# Designing a minibinder for an SgcJ/EcaC family oxidoreductase

The target is an SgcJ/EcaC family oxidoreductase from Gammaproteobacteria.

Target sequence: MEEMHPVEAVIAAADDAINREDIDAVMECYAEHAVLVVRPGMHAVGKGQIRQALMAIAEHFAHTLMVEQLTMEVLDSGNTALVVALTRISAKGMEPVDRKAIYVFERGSNGRWLCTIDNSYGHELLEGVHA

Starting binder sequence: SERRRRLRRRIEREEERIRRLKERLERLIEESEDDEEARRRARAAYRAAERLEREADRADDEDELFELSEEVLAVAVLVLILESELEERRRRRQ

All structures and binding effects here are computed predictions, not experimental measurements.

## Helix 3 and the target's His60 and Arg39

What does L73A, in the binder's helix 3, do to the starting design?

Predicted affinity falls sharply. Leu73 rests against the target's Ile57 and His60, and with alanine there the binder has no reliable modelled pose. The leucine probably supplies a hydrophobic anchor that a methyl group cannot replace. The starting sequence remains the working design.

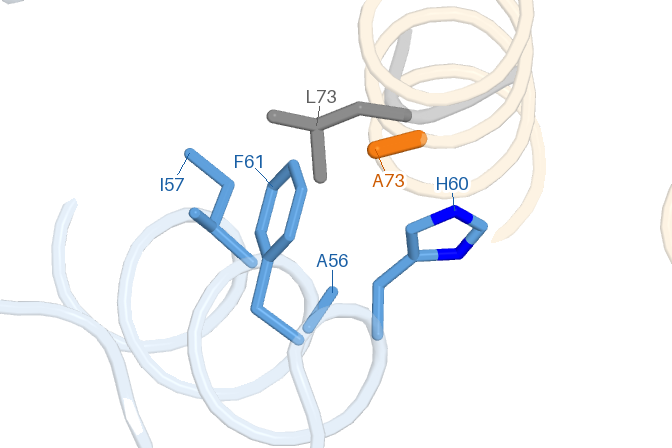
L73A beside the target's Ile57 and His60, with the old side chain gray, the new one orange and target residues blue. Each close-up shows one of several predicted models, with close polar atoms joined by dashes; the discussion ignores those that don't recur across predictions.

How does A76R, in the same helix, compare?

Predicted binding is weaker, so the swap is dropped. Ala76 only grazes the target's Ala56, whereas arginine hydrogen-bonds to that residue's backbone and forms a salt bridge with the target's Glu59. Elsewhere, the binder's Phe66 gains the target's Met94, while its Ser84 loses the target's Gln52. The binder may be shifting to accommodate the arginine.

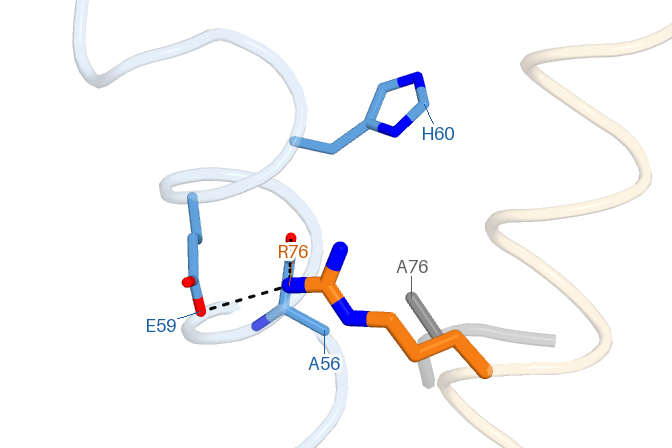
A76R with the target's Ala56, Glu59 and His60.

What happens with A74K?

Predicted affinity drops steeply, and alanine stays. Ala74 lies against the target's Arg39, and the lysine variant has no dependable pose. A long, positive side chain could both crowd and repel that arginine.

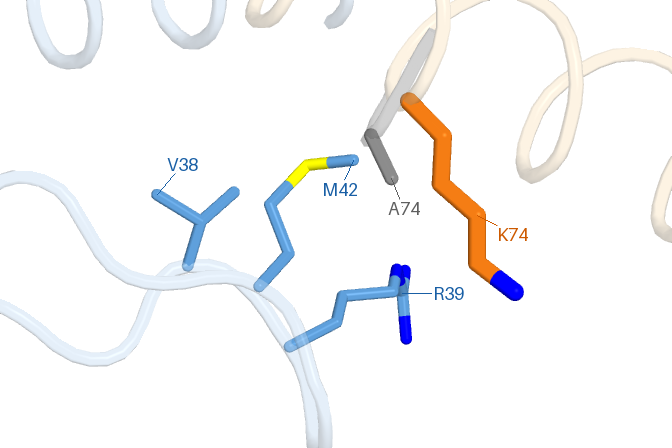
A74K with the target's Val38, Arg39 and Met42.

How do E62Y, A74L and E85A fare together?

This variant has far weaker predicted binding and is set aside. No convincing pose emerges. Beforehand, the binder's Glu62 and Glu85 only brush the target's Glu95 and Gln49, respectively. Crowding at the more closely seated position 74 is plausible, but no swap is tested separately.

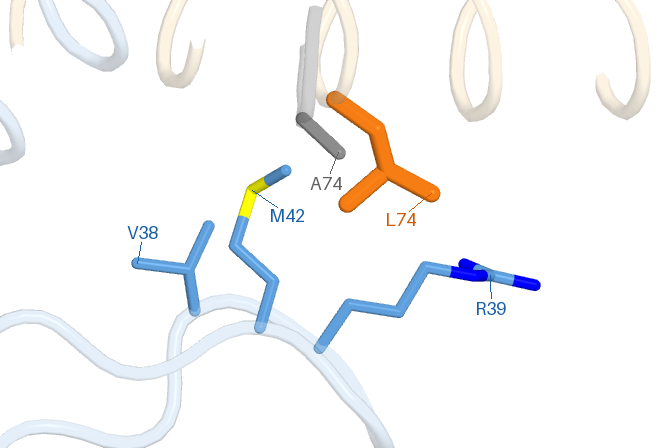
A74L with the target's Val38, Arg39 and Met42.

What follows from R10H and E14Q in helix 1, combined with E71Y in helix 3?

Predicted affinity falls, and none is kept. The binder's Arg10 hydrogen-bonds to the backbone of the target's Gly93, which histidine merely leans against. Position 14 stays marginal to the target's His60. Tyr71 rests on and hydrogen-bonds to the target's Arg39, but removes a negative charge beside it. The contacts do not single out a cause.

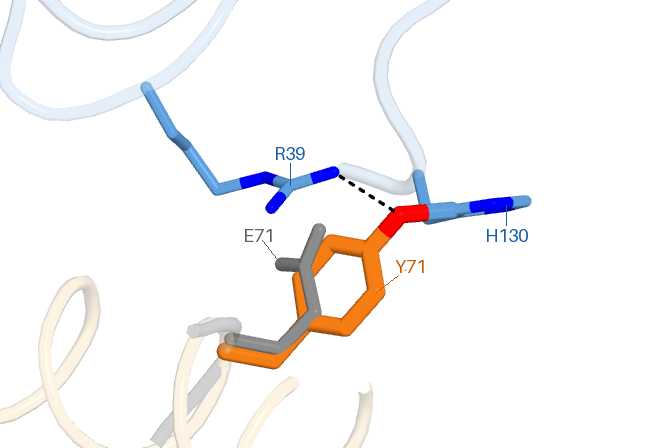
E71Y with the target's Arg39 and His130.

Where does a variant with E14D, A74Q and S84K land?

Its predicted binding is weaker than the working design's, which stands. The binder's Gln74 hydrogen-bonds to the target's Arg39 and reaches Met42 beside it. However, Asp14 and Lys84 lose their contacts with the target's His60 and Gln52, respectively, and the binder's Ser69 loses a hydrogen bond to His60. These losses may outweigh the gains.

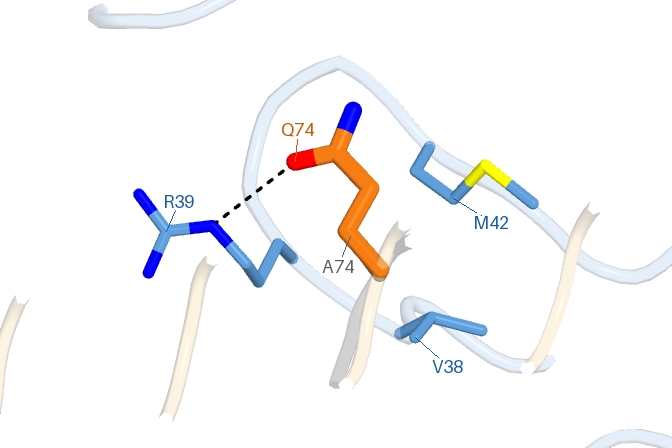
A74Q with the target's Val38, Arg39 and Met42.

## The nonpolar contacts of helix 3

What is the effect of F66E?

Predicted affinity falls, so phenylalanine is retained. The binder's Phe66 covers the target's Val97, which glutamate hardly reaches. A charged carboxylate is probably a poor substitute for an aromatic ring on this nonpolar surface.

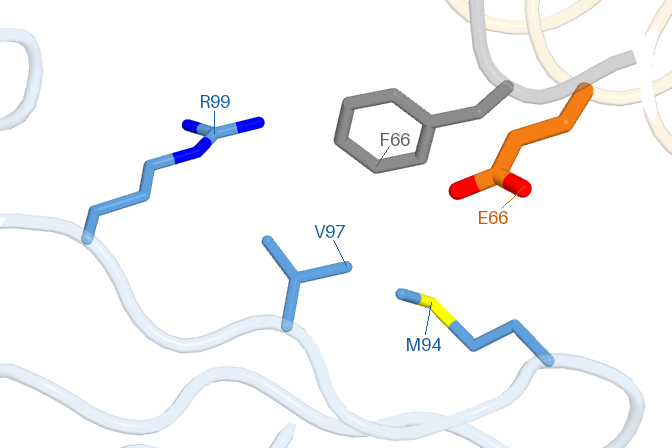
F66E with the target's Met94, Val97 and Arg99.

What comes of V77T?

Predicted affinity rises, and this variant becomes the working design. The binder's Val77 nestles among the target's Val38, Met42, Ala53 and Ala56. Threonine has a similar branched shape and keeps all but Ala56. No new hydrogen bond appears for its hydroxyl, so the contacts do not explain the gain.

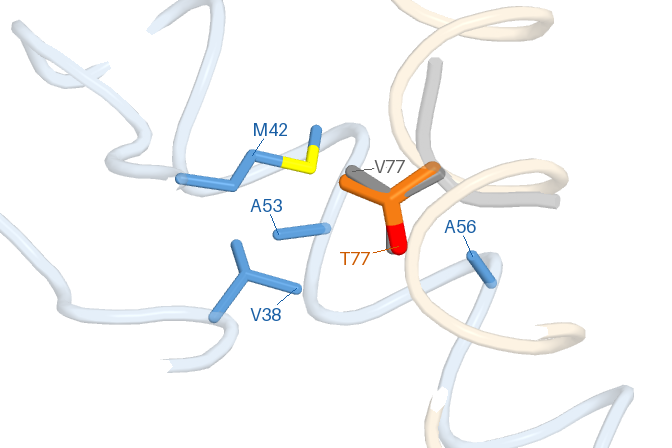
V77T with the target's Val38, Met42, Ala53 and Ala56.

## The polar contacts of helices 1 and 3

How does E71D perform in the Thr77 background?

Predicted binding is about the same, and the swap is not adopted. In the working design, Glu71 lies along the target's Arg39 and forms a salt bridge with it. The shorter aspartate keeps the bridge, and the binder's Glu67 and Glu70 also pair with Arg39. These gains may offset losses between the binder's Arg17 and the target's His60, and between the binder's Leu80 and the target's Met55.

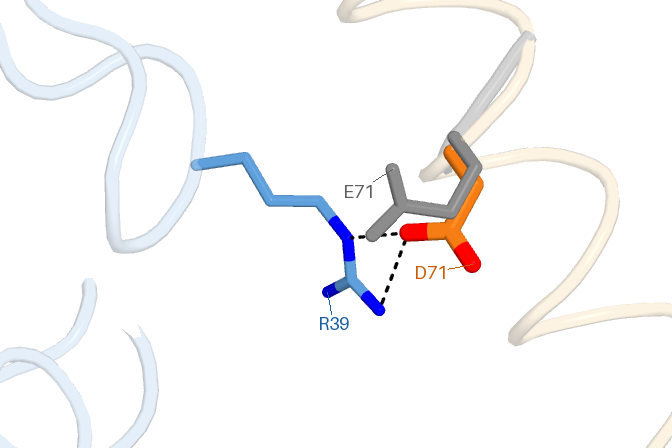
E71D with the target's Arg39.

What do R17M, E70D and E71M do together?

Predicted affinity falls, leaving the working design unchanged. The binder's Met17 still touches the target's His60 but lacks arginine's hydrogen bonds. Asp70 keeps the hydrogen bond to the target's Tyr121, while its salt bridge moves from the target's Arg99 to Arg39. Met71 cannot ion-pair with Arg39, although the binder's Glu67 now does. Any of the lost polar links could contribute.

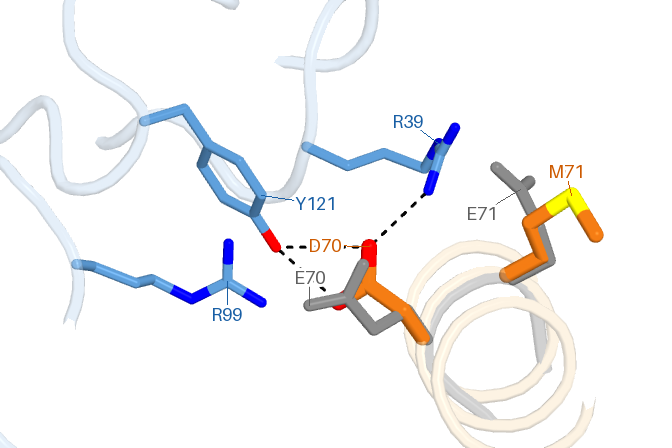
E70D and E71M with the target's Arg39, Arg99 and Tyr121.

What results from R10K, E14V and A74I?

Predicted binding is weaker, and the set is discarded. The binder's Lys10 loses the hydrogen bond to the target's Gly93, and Val14 makes no lasting contact. Ile74 presses on the target's Arg39 and Met42. The binder's Glu70 and Leu73 gain contacts, but its Arg17 lets go of the target's His60 backbone. Bulk at 74 may be nudging the binder, though that swap is not isolated.

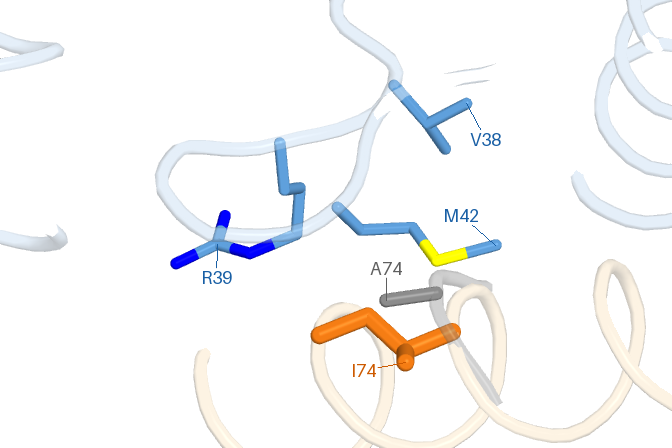
A74I with the target's Val38, Arg39 and Met42.

How does the combination E14D, R17K and L78I compare?

Predicted affinity hardly moves, and nothing is carried forward. The binder's Asp14 and Lys17 largely withdraw from the target's His60, Ser69 loses a hydrogen bond to it, and Ile78 loosens from the target's Met42. These contacts appear dispensable in this variant.

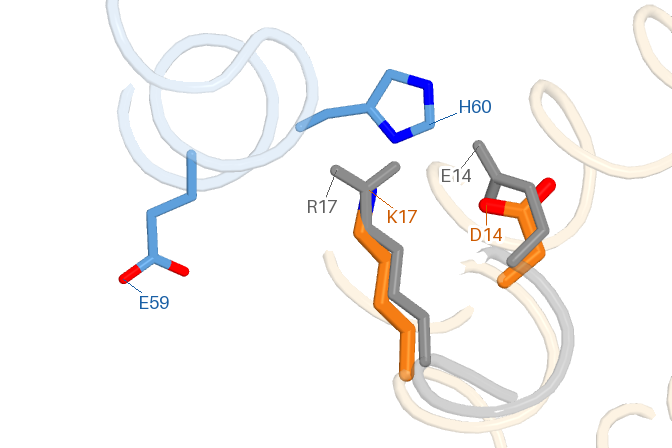
R17K and E14D with the target's Glu59 and His60.

What does R10K do alone?

Predicted binding is essentially unchanged, and Arg10 stays. Lysine keeps the charge but loses the hydrogen bond to the target's Gly93, while the binder's Ser69 loses its backbone bond to the target's His60. This suggests that the earlier decline with R10K owes more to E14V, A74I or their combination.

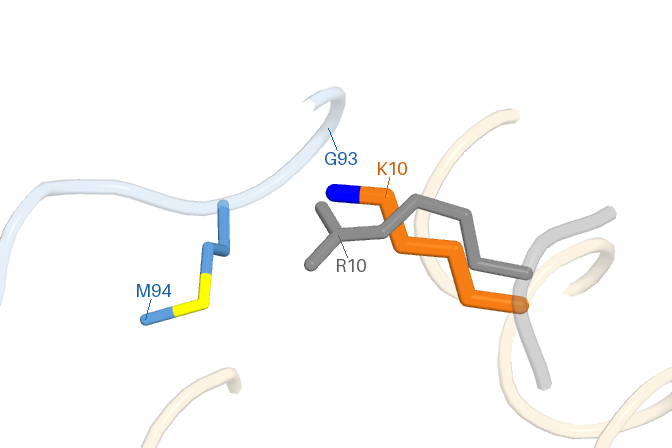
R10K with the target's Gly93 and Met94.

## Along the target's helix and beside Arg39

What happens with L80Y?

Predicted affinity rises sharply, making this the working design. The binder's Leu80 sits on the target's Met55 and Ala56. Tyrosine keeps both, extends to the target's Gln52 and hydrogen-bonds to its Glu59. The likely advantage is a broad ring that covers the helix surface while offering a hydroxyl to the carboxylate.

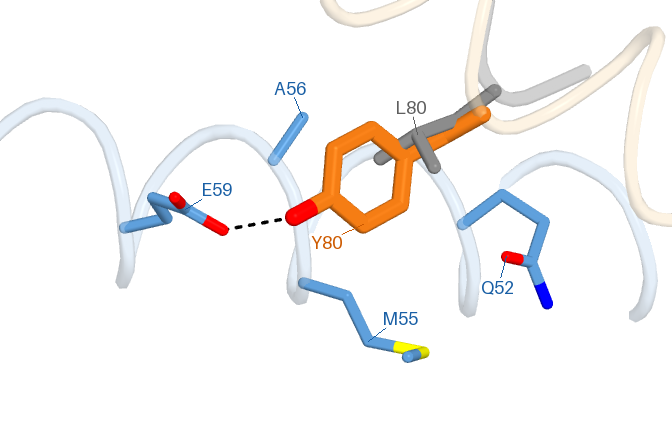
L80Y with the target's Gln52, Met55, Ala56 and Glu59.

How does A76L fare alongside Tyr80?

Predicted binding stays about level, so alanine remains. Where Ala76 scarcely meets the target, leucine lies against its Ala56, Glu59 and His60, and the binder's Tyr80 settles closer to Glu59. As with arginine here, added contact brings no predicted benefit.

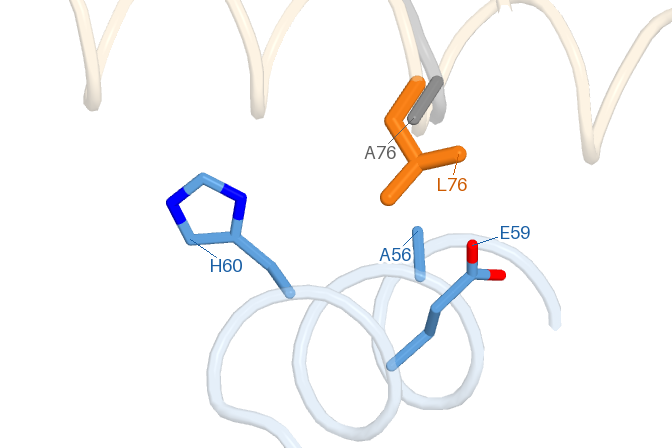
A76L with the target's Ala56, Glu59 and His60.

What is the result of R17K, D57E in helix 2, and A74G?

Predicted binding is stronger, and all three swaps enter the working design. The binder's Lys17 keeps only the backbone hydrogen bond to the target's His60, and its position 57 has no stable contact before or after. Gly74 just skims the target's Arg39 and Met42, while the binder's Leu73 trades the target's Ala56 for Val38. Removing the methyl group may let helix 3 seat better, but no swap can be credited alone.

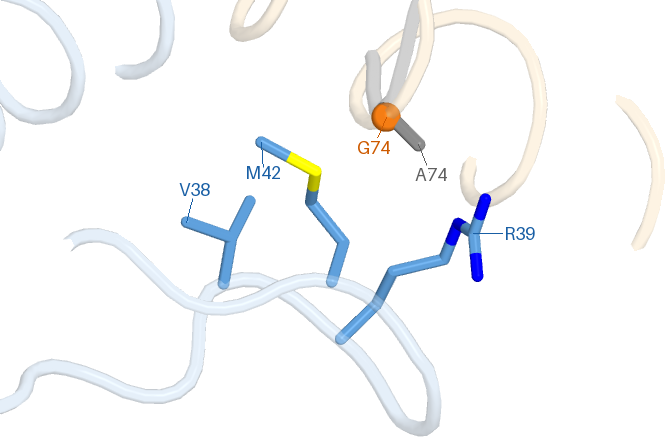
A74G with the target's Val38, Arg39 and Met42.

## What this target wants

The best design carries R17K, D57E, A74G, V77T and L80Y. Its predicted binding is far stronger than the starting design's, and its interface is modelled with confidence.

Final binder sequence: SERRRRLRRRIEREEEKIRRLKERLERLIEESEDDEEARRRARAAYRAAERLEREAERADDEDELFELSEEVLGVATLVYILESELEERRRRRQ

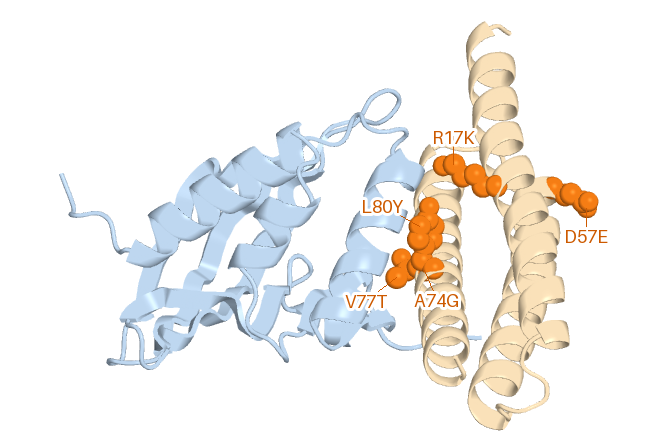
The final complex, with the target pale blue, the binder pale orange and side chains that differ from the start as orange spheres.

The predictions favor an interface carried by the binder's helix 3. They favor leucine at 73 against the target's Val38, Ile57 and His60, threonine at 77 among its Val38, Met42 and Ala53, and tyrosine at 80 reaching across its helix to Glu59. The binder's Ser69 and Val72 also meet the target's His60, while Ile81 and Ser84 meet its Gln52.

Acidic side chains at binder positions 70 and 71 suit the target's Arg99 and Arg39, respectively. Helix 1 adds hydrogen bonds to the target's backbone from positions 10 and 17, where either arginine or lysine appears tolerated.

The predictions favor keeping binder position 74 small: every variant with a larger residue there has weaker predicted binding, although only lysine is tested alone. They also argue against alanine at 73, glutamate in place of Phe66, and arginine at 76.